# Mutating a minibinder against ribonuclease VapC

The binder covers a mostly helical surface of the bacterial ribonuclease VapC, where leucine, valine and isoleucine side chains lie among arginines, a glutamate and a glutamine. Two helices of the 65-residue minibinder, and the loop between them, rest on this patch. Every structure and effect described here comes from computer prediction, with no lab measurement.

Target sequence: MANTAIHLDTCFLIRALVPGTEQDRRLRQWLREGQPLCMTSIAWTEFLCGPLKPEELVLAEQIVTVRIDYSEQDARRAAEFFNATGRRRGTLADCMIAASARERGAALVTMNVQDFQCFESFGLKLA

Starting binder: RQRAINAIKAMAKIYNIGHAGLFADVVKQVLKRNKSGYEYLDELDKAPPEELKSLMEEIVAALEQ

Predicted complex (target, then binder):
């Protein structure tokens, strides 16, 4: 638990960059603890696609010190998640993000817990 | 060392006082991550928001020496 990697989703990071939010407070506590903060390339792409202020980009680049490449193993796990959870249109990105976290034993931190709850029975940790 | 200098310069340039706490926390992590400027960690904890930009500039100048 204490050494579990933290994977952030896009919406969490966006909210954490708003001063005074709960996500801001959680993020800063992890920084003070020296916790490595990770994002999959899928989530990072979504973040970069947003309308970012220059300070948000500079800060995010220094906050998210581990940006994770999407691997063959991640692809196979994501397909398993997609196929096991109904092959629902529009869920593939969530499956990819969940699979990346699951493959690494990481806890996923998300604003959209309801979108990821179905993966907990397959070993995804939600924080 | 140069990575710490570059990162802190970029943060000082775009410093937003509304994010002071986050900037301070991130600068501390940049210093720790690059094994540099440990003497500034306490000052970063104590700096008022209005002094933080100047402190970042001071840190850059010290690291450039």
């Amino acid at each position: 638990m204490a050494n579990t990697a933290i994977h952030l989703d896009t919406c969490f990071l966006i909210r954490a960059l708003v001063p005074g939010t709960e996500q801001d407070r959680r993020l800063r506590q992890w920084l003070r603890e020296g916790q490595p903060l990770c994002m999959t390339s899928i989530a990072w792409t979504e973040f970069l696609c947003g309308p970012l202020k220059p300070e948000e980009l500079v800060l995010a680049e220094q906050i998210v010190t581990v940006r994770i490449d999407y691997s063959e193993q991640d692809a196979r796990r994501a397909a398993e998640f997609f196929n096991a959870t109904g092959r629902r249109r529009g869920t593939l990105a969530d499956c990819m993000i969940a699979a990346s976290a699951r493959e690494r034993g990481a806890a996923l931190v998300t604003m959209n817990v309801q979108d990821f709850q179905c993966f907990e029975s397959f070993g995804l940790k939600l924080a | 060392r140069q990575r710490a200098i570059n990162a802190i310069k970029a943060m000082a340039k775009i410093y937003n006082i509304g994010h002071a706490g986050l900037f301070a926390d991130v600068v501390k992590q940049v210093l720790k991550r690059n094994k540099s400027g440990y003497e500034y960690l306490d000052e970063l904890d104590k700096a008022p928001p209005e002094e933080l930009k100047s402190l970042m500039e001071e840190i850059v100048a010290a690291l450039e020496q």

All mutations are in the binder. Each mutant is made from and compared with the reference, the best design so far.

1. What do A10L in helix 1 and F23Y in helix 2 do together? Prediction: computed binding goes down sharply. In the reference, A10 grazes target V58 and F23 rests on target L59. The mutant cannot be placed reliably, so crowding by the leucine and a poorly suited hydroxyl are only possible explanations.

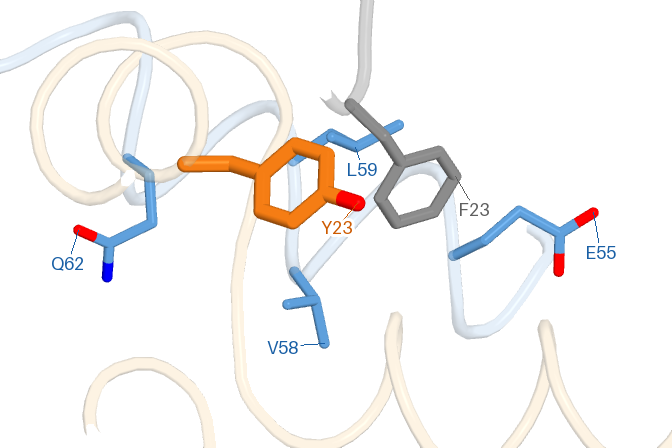
F23Y overlaid on the reference pose near target E55, V58, L59 and Q62, with the old side chain gray, the new one orange and target residues blue. Only one of the repeated predictions is pictured each time, with dashes for its possible hydrogen bonds; some don't hold up in repeat predictions, and the text doesn't count them.

2. How do N16R and H19W in the loop fare with L22W and V30H in helix 2? Prediction: the mutant comes out far behind. N16 had hydrogen-bonded to target E55 and H19 to the backbone of target L17, while L22 lay against target R28, L59 and I63, and V30 against target Q62. No dependable complex emerges, perhaps because all four replacements are larger.

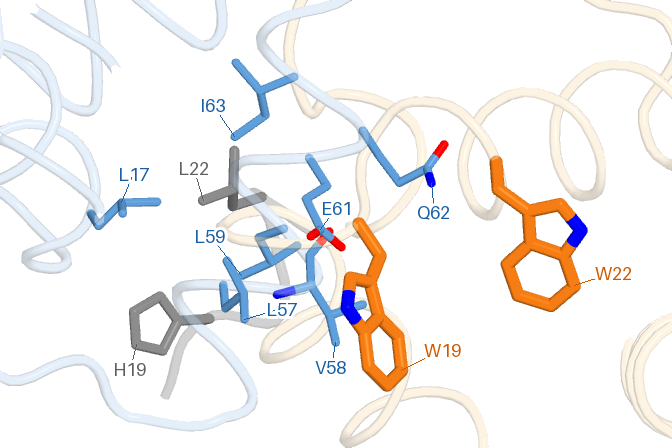
L22W and H19W overlaid on the reference pose near target L17, L59, Q62 and I63.

3. What follows from M11F in helix 1 plus H19M? Prediction: binding is greatly reduced, with no trustworthy placement. M11 only brushed target V58 and L59. Methionine lacks the hydrogen-bonding ring that H19 sets beside target L17 and P19, but either mutation could be responsible.

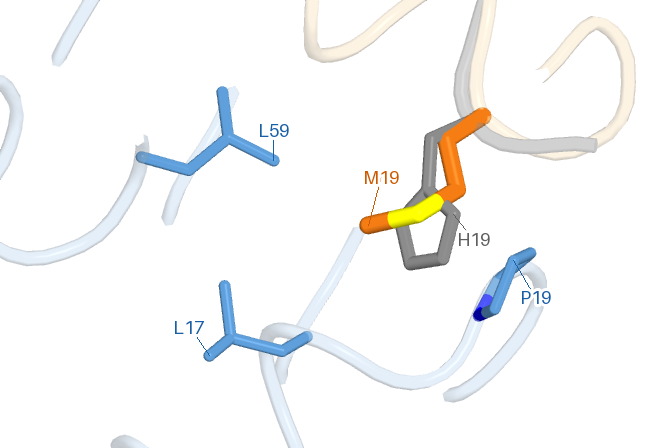
H19M with target L17, P19 and L59.

4. What about N16D and G18S in the loop, with L22M and F23I? Prediction: binding is essentially unchanged, and the reference stays. D16 puts a negative charge near target E55, M22 adds a contact with target L27, and I23 still touches target L59. S18, like the glycine, skims target P19. Gains and losses may cancel.

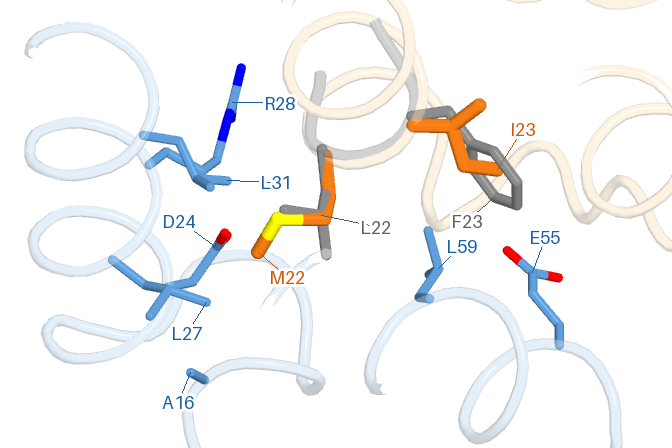
L22M and F23I with target L27, R28, E55 and L59.

5. What does Q29F in helix 2 do? Prediction: the mutant comes out ahead and becomes the reference. Glutamine touched only target L31, whereas phenylalanine also reaches target G34 and T65. Its flat, nonpolar ring probably covers this patch better. Binder F23 also gains a contact with target E55, while L22 loses one with target I63.

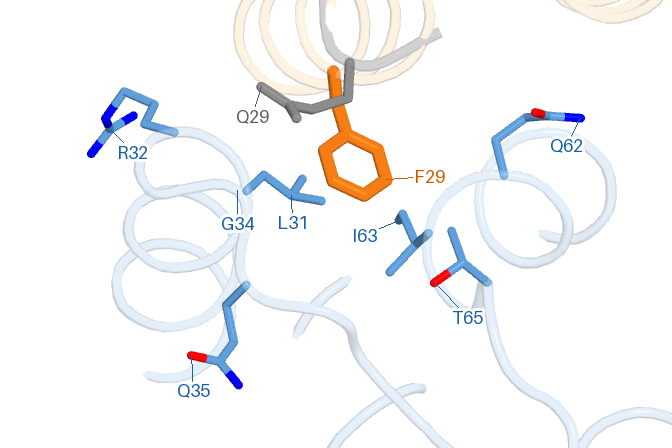
Q29F with target L31, G34 and T65.

6. How does F29Y compare? Prediction: computed binding drops steeply. Tyrosine keeps the ring's contacts and adds a hydrogen bond to the backbone of target Q35, while binder F23 loses touch with target E55. The contacts do not readily explain so large a fall, and an extra hydrogen bond is no guarantee of a gain.

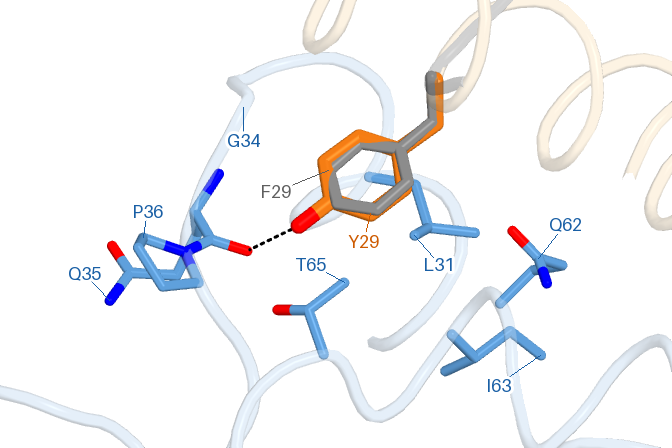
F29Y with target L31, G34, Q35 and T65.

7. What happens with I14V in helix 1 and V26T in helix 2? Prediction: binding is improved, and both mutations are carried forward. V14 keeps target E55 and V58 and adds P54. T26 retains target L59 but gives up Q62 and I63, which binder M11 and L22 respectively now touch. The helices may settle more comfortably, though neither mutation can be credited alone.

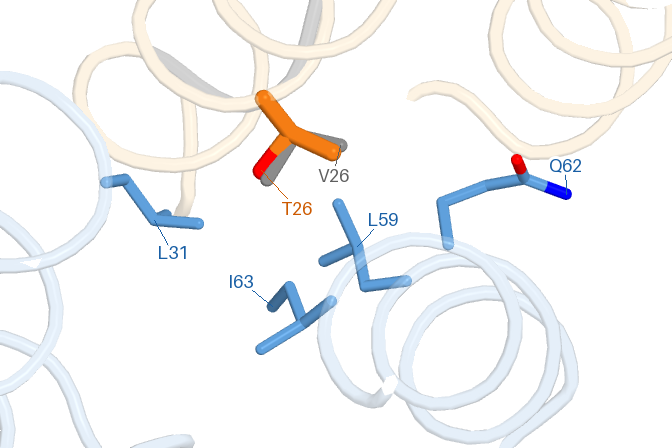
V26T with target L59, Q62 and I63.

8. What is the effect of A7M in helix 1? Prediction: it weakens binding considerably. Methionine lies against target Q62 just as alanine did, finding no new partner. The long side chain may be too much for a close approach between helices.

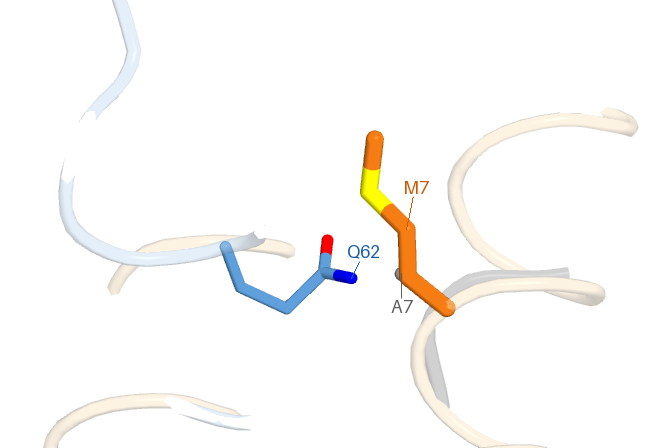
A7M with target Q62.

9. How does the combination G18L, F23R, D25L and F29L fare? Prediction: it falls far behind, and its position on the target is uncertain. It removes D25's salt bridges to target R28 and R32, takes away the ring at 29, puts a charge where F23 met target E55 and L59, and adds bulk near target P19. Any of these could contribute.

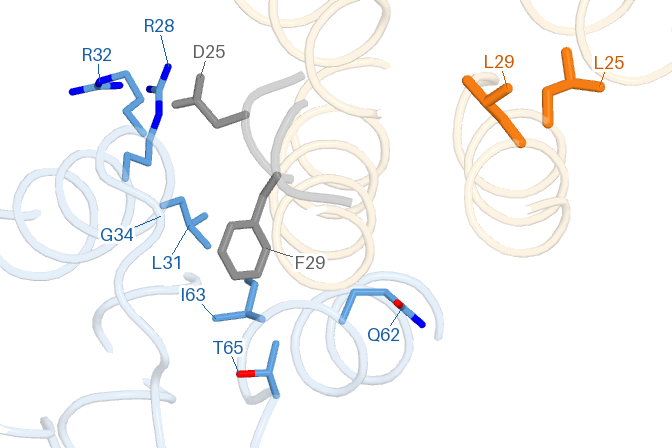
D25L and F29L overlaid on the reference pose near target R28, L31, R32 and T65.

10. What does F29M do by itself? Prediction: computed binding goes down a long way, leaving no reliable complex. Methionine is nonpolar but flexible, which suggests that the patch at target L31, G34 and T65 rewards phenylalanine's shape as well as its greasiness.

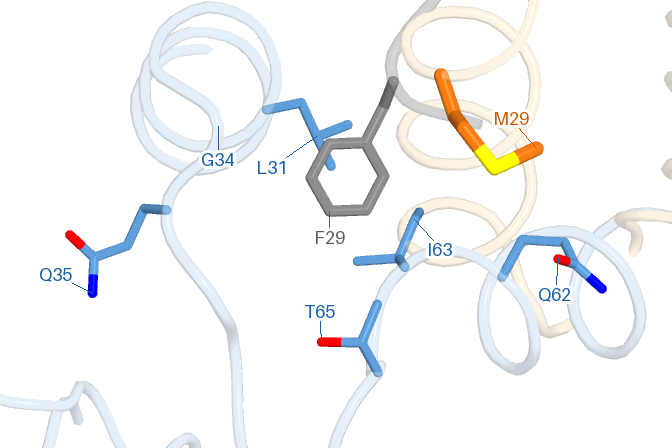
F29M overlaid on the reference pose near target L31, G34 and T65.

11. What comes of R3E in helix 1, G21A in helix 2, and N16S and S36V in loops? Prediction: computed binding goes up, making this mutant the reference. A21 rests on target R28, which glycine hardly reached, and alanine may also steady the helix. S16 touches target E55 without the former hydrogen bond. Binder H19 gains target L59, and R33 regains hydrogen bonds to target Q62. Positions 3 and 36 make no lasting contact, and the credit cannot be divided.

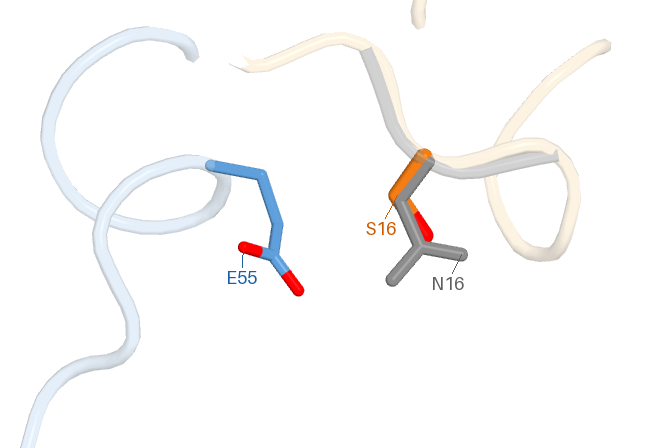
N16S with target E55.

12. What do M11R and, in helix 2, K32A do? Prediction: binding is much reduced, and no convincing arrangement is found. M11 had lain against target Q62, and K32 had hydrogen-bonded to the backbone of target R32. Alanine cannot make that side-chain bond, and arginine brings charge near a partly nonpolar surface, so both are suspects.

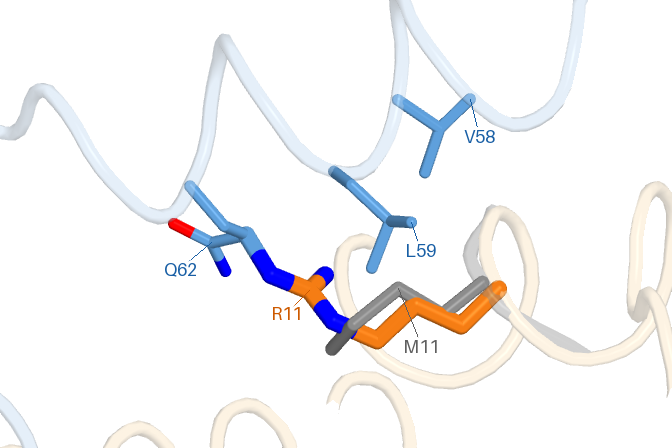
M11R with target V58, L59 and Q62.

13. How does A7V fare? Prediction: the mutant comes out behind. Valine still touches target Q62, but binder M11 no longer does. Together with A7M, this suggests that position 7 has little room for anything beyond alanine.

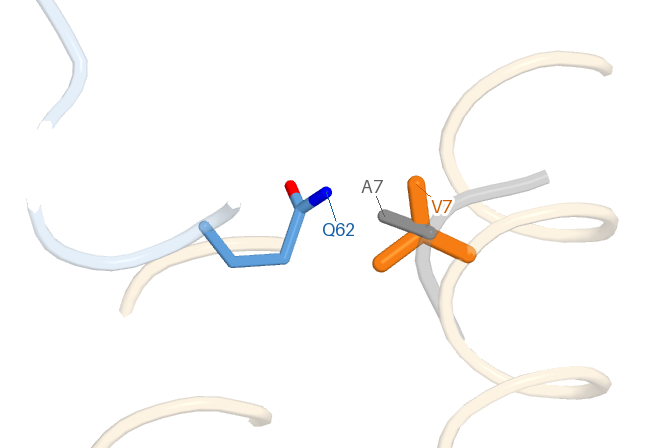
A7V with target Q62.

14. And M11Y? Prediction: it weakens binding markedly. Tyrosine touches target V58 as well as Q62, but binder R33 loses its hydrogen bond to that glutamine's backbone. A rigid ring may disturb the fit here, which would also be consistent with the mutant containing M11F.

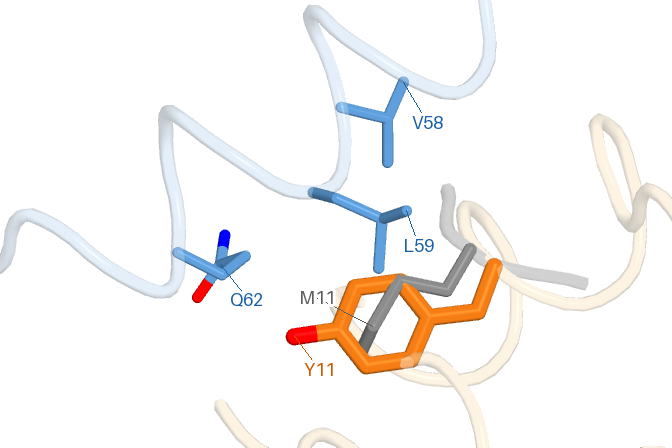
M11Y with target V58, L59 and Q62.

15. What does A10G change? Prediction: computed binding holds about level, and the reference is kept. Both residues only skirt target V58, so the alanine's methyl group seems to contribute little.

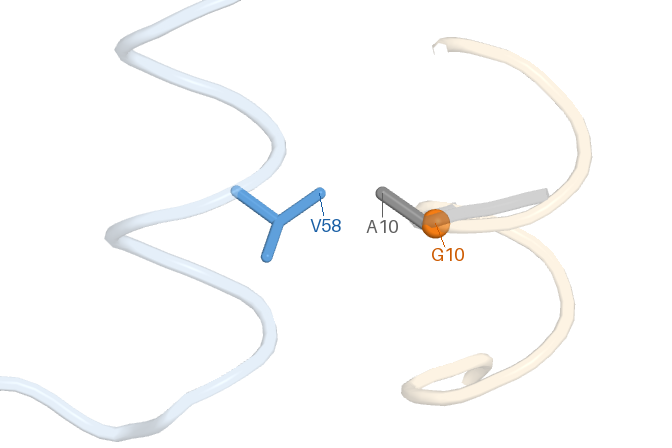
A10G with target V58.

16. What results from A10V, F23R, F29Q and, in helix 2, R33Q? Prediction: the mutant ends up far behind, with no credible placement. Position 10 grows beside target V58, both phenylalanines go, and R33, which hydrogen-bonded to target Q62 and lay on T65, is shortened. Undoing Q29F probably contributes, but the effects cannot be separated.

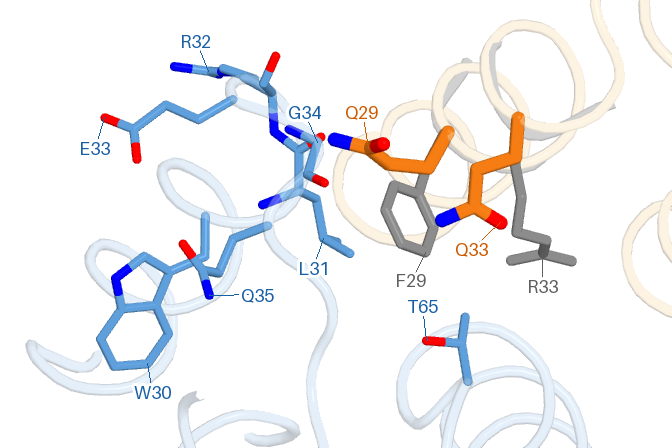
F29Q and R33Q overlaid on the reference pose near target L31, G34 and T65.

The best design is mutant 11, carrying R3E, I14V, N16S, G21A, V26T, Q29F and S36V. Its modelled interface is confident, and its predicted binding is far better than that of the starting binder.

Final binder: RQEAINAIKAMAKVYSIGHAALFADTVKFVLKRNKVGYEYLDELDKAPPEELKSLMEEIVAALEQ

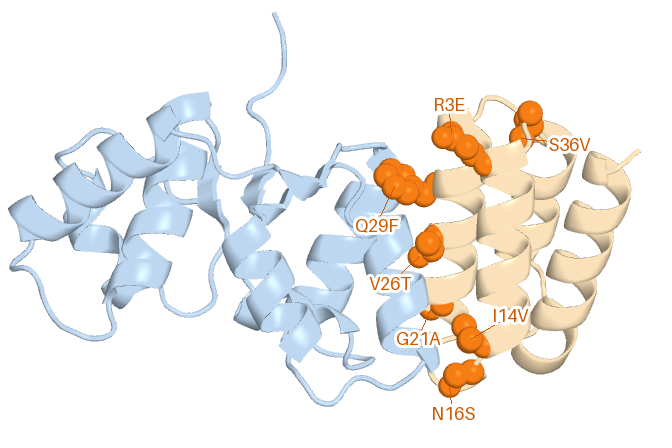
The final complex, with the target pale blue, the binder pale orange and side chains that differ from the start as orange spheres.

What does this target want? The predictions most clearly favor phenylalanine at binder position 29, over target L31, G34 and T65, and alanine at 7, against target Q62. Nonpolar residues at 22 and 23 cover target L59, with methionine and isoleucine tolerated in one combined mutant. V14, S16, A21 and T26 suggest that modest side chains suit the surrounding positions, though they arrived in groups.

The favored design also keeps polar anchors, none tested alone: H19 to the backbone of target L17, D25 to target R28 and R32, K32 to the backbone of target R32, and R33 to target Q62. The predictions argue for keeping position 10 small and methionine at 11, and for avoiding larger residues at 7, tyrosine at 11, and tyrosine or methionine at 29.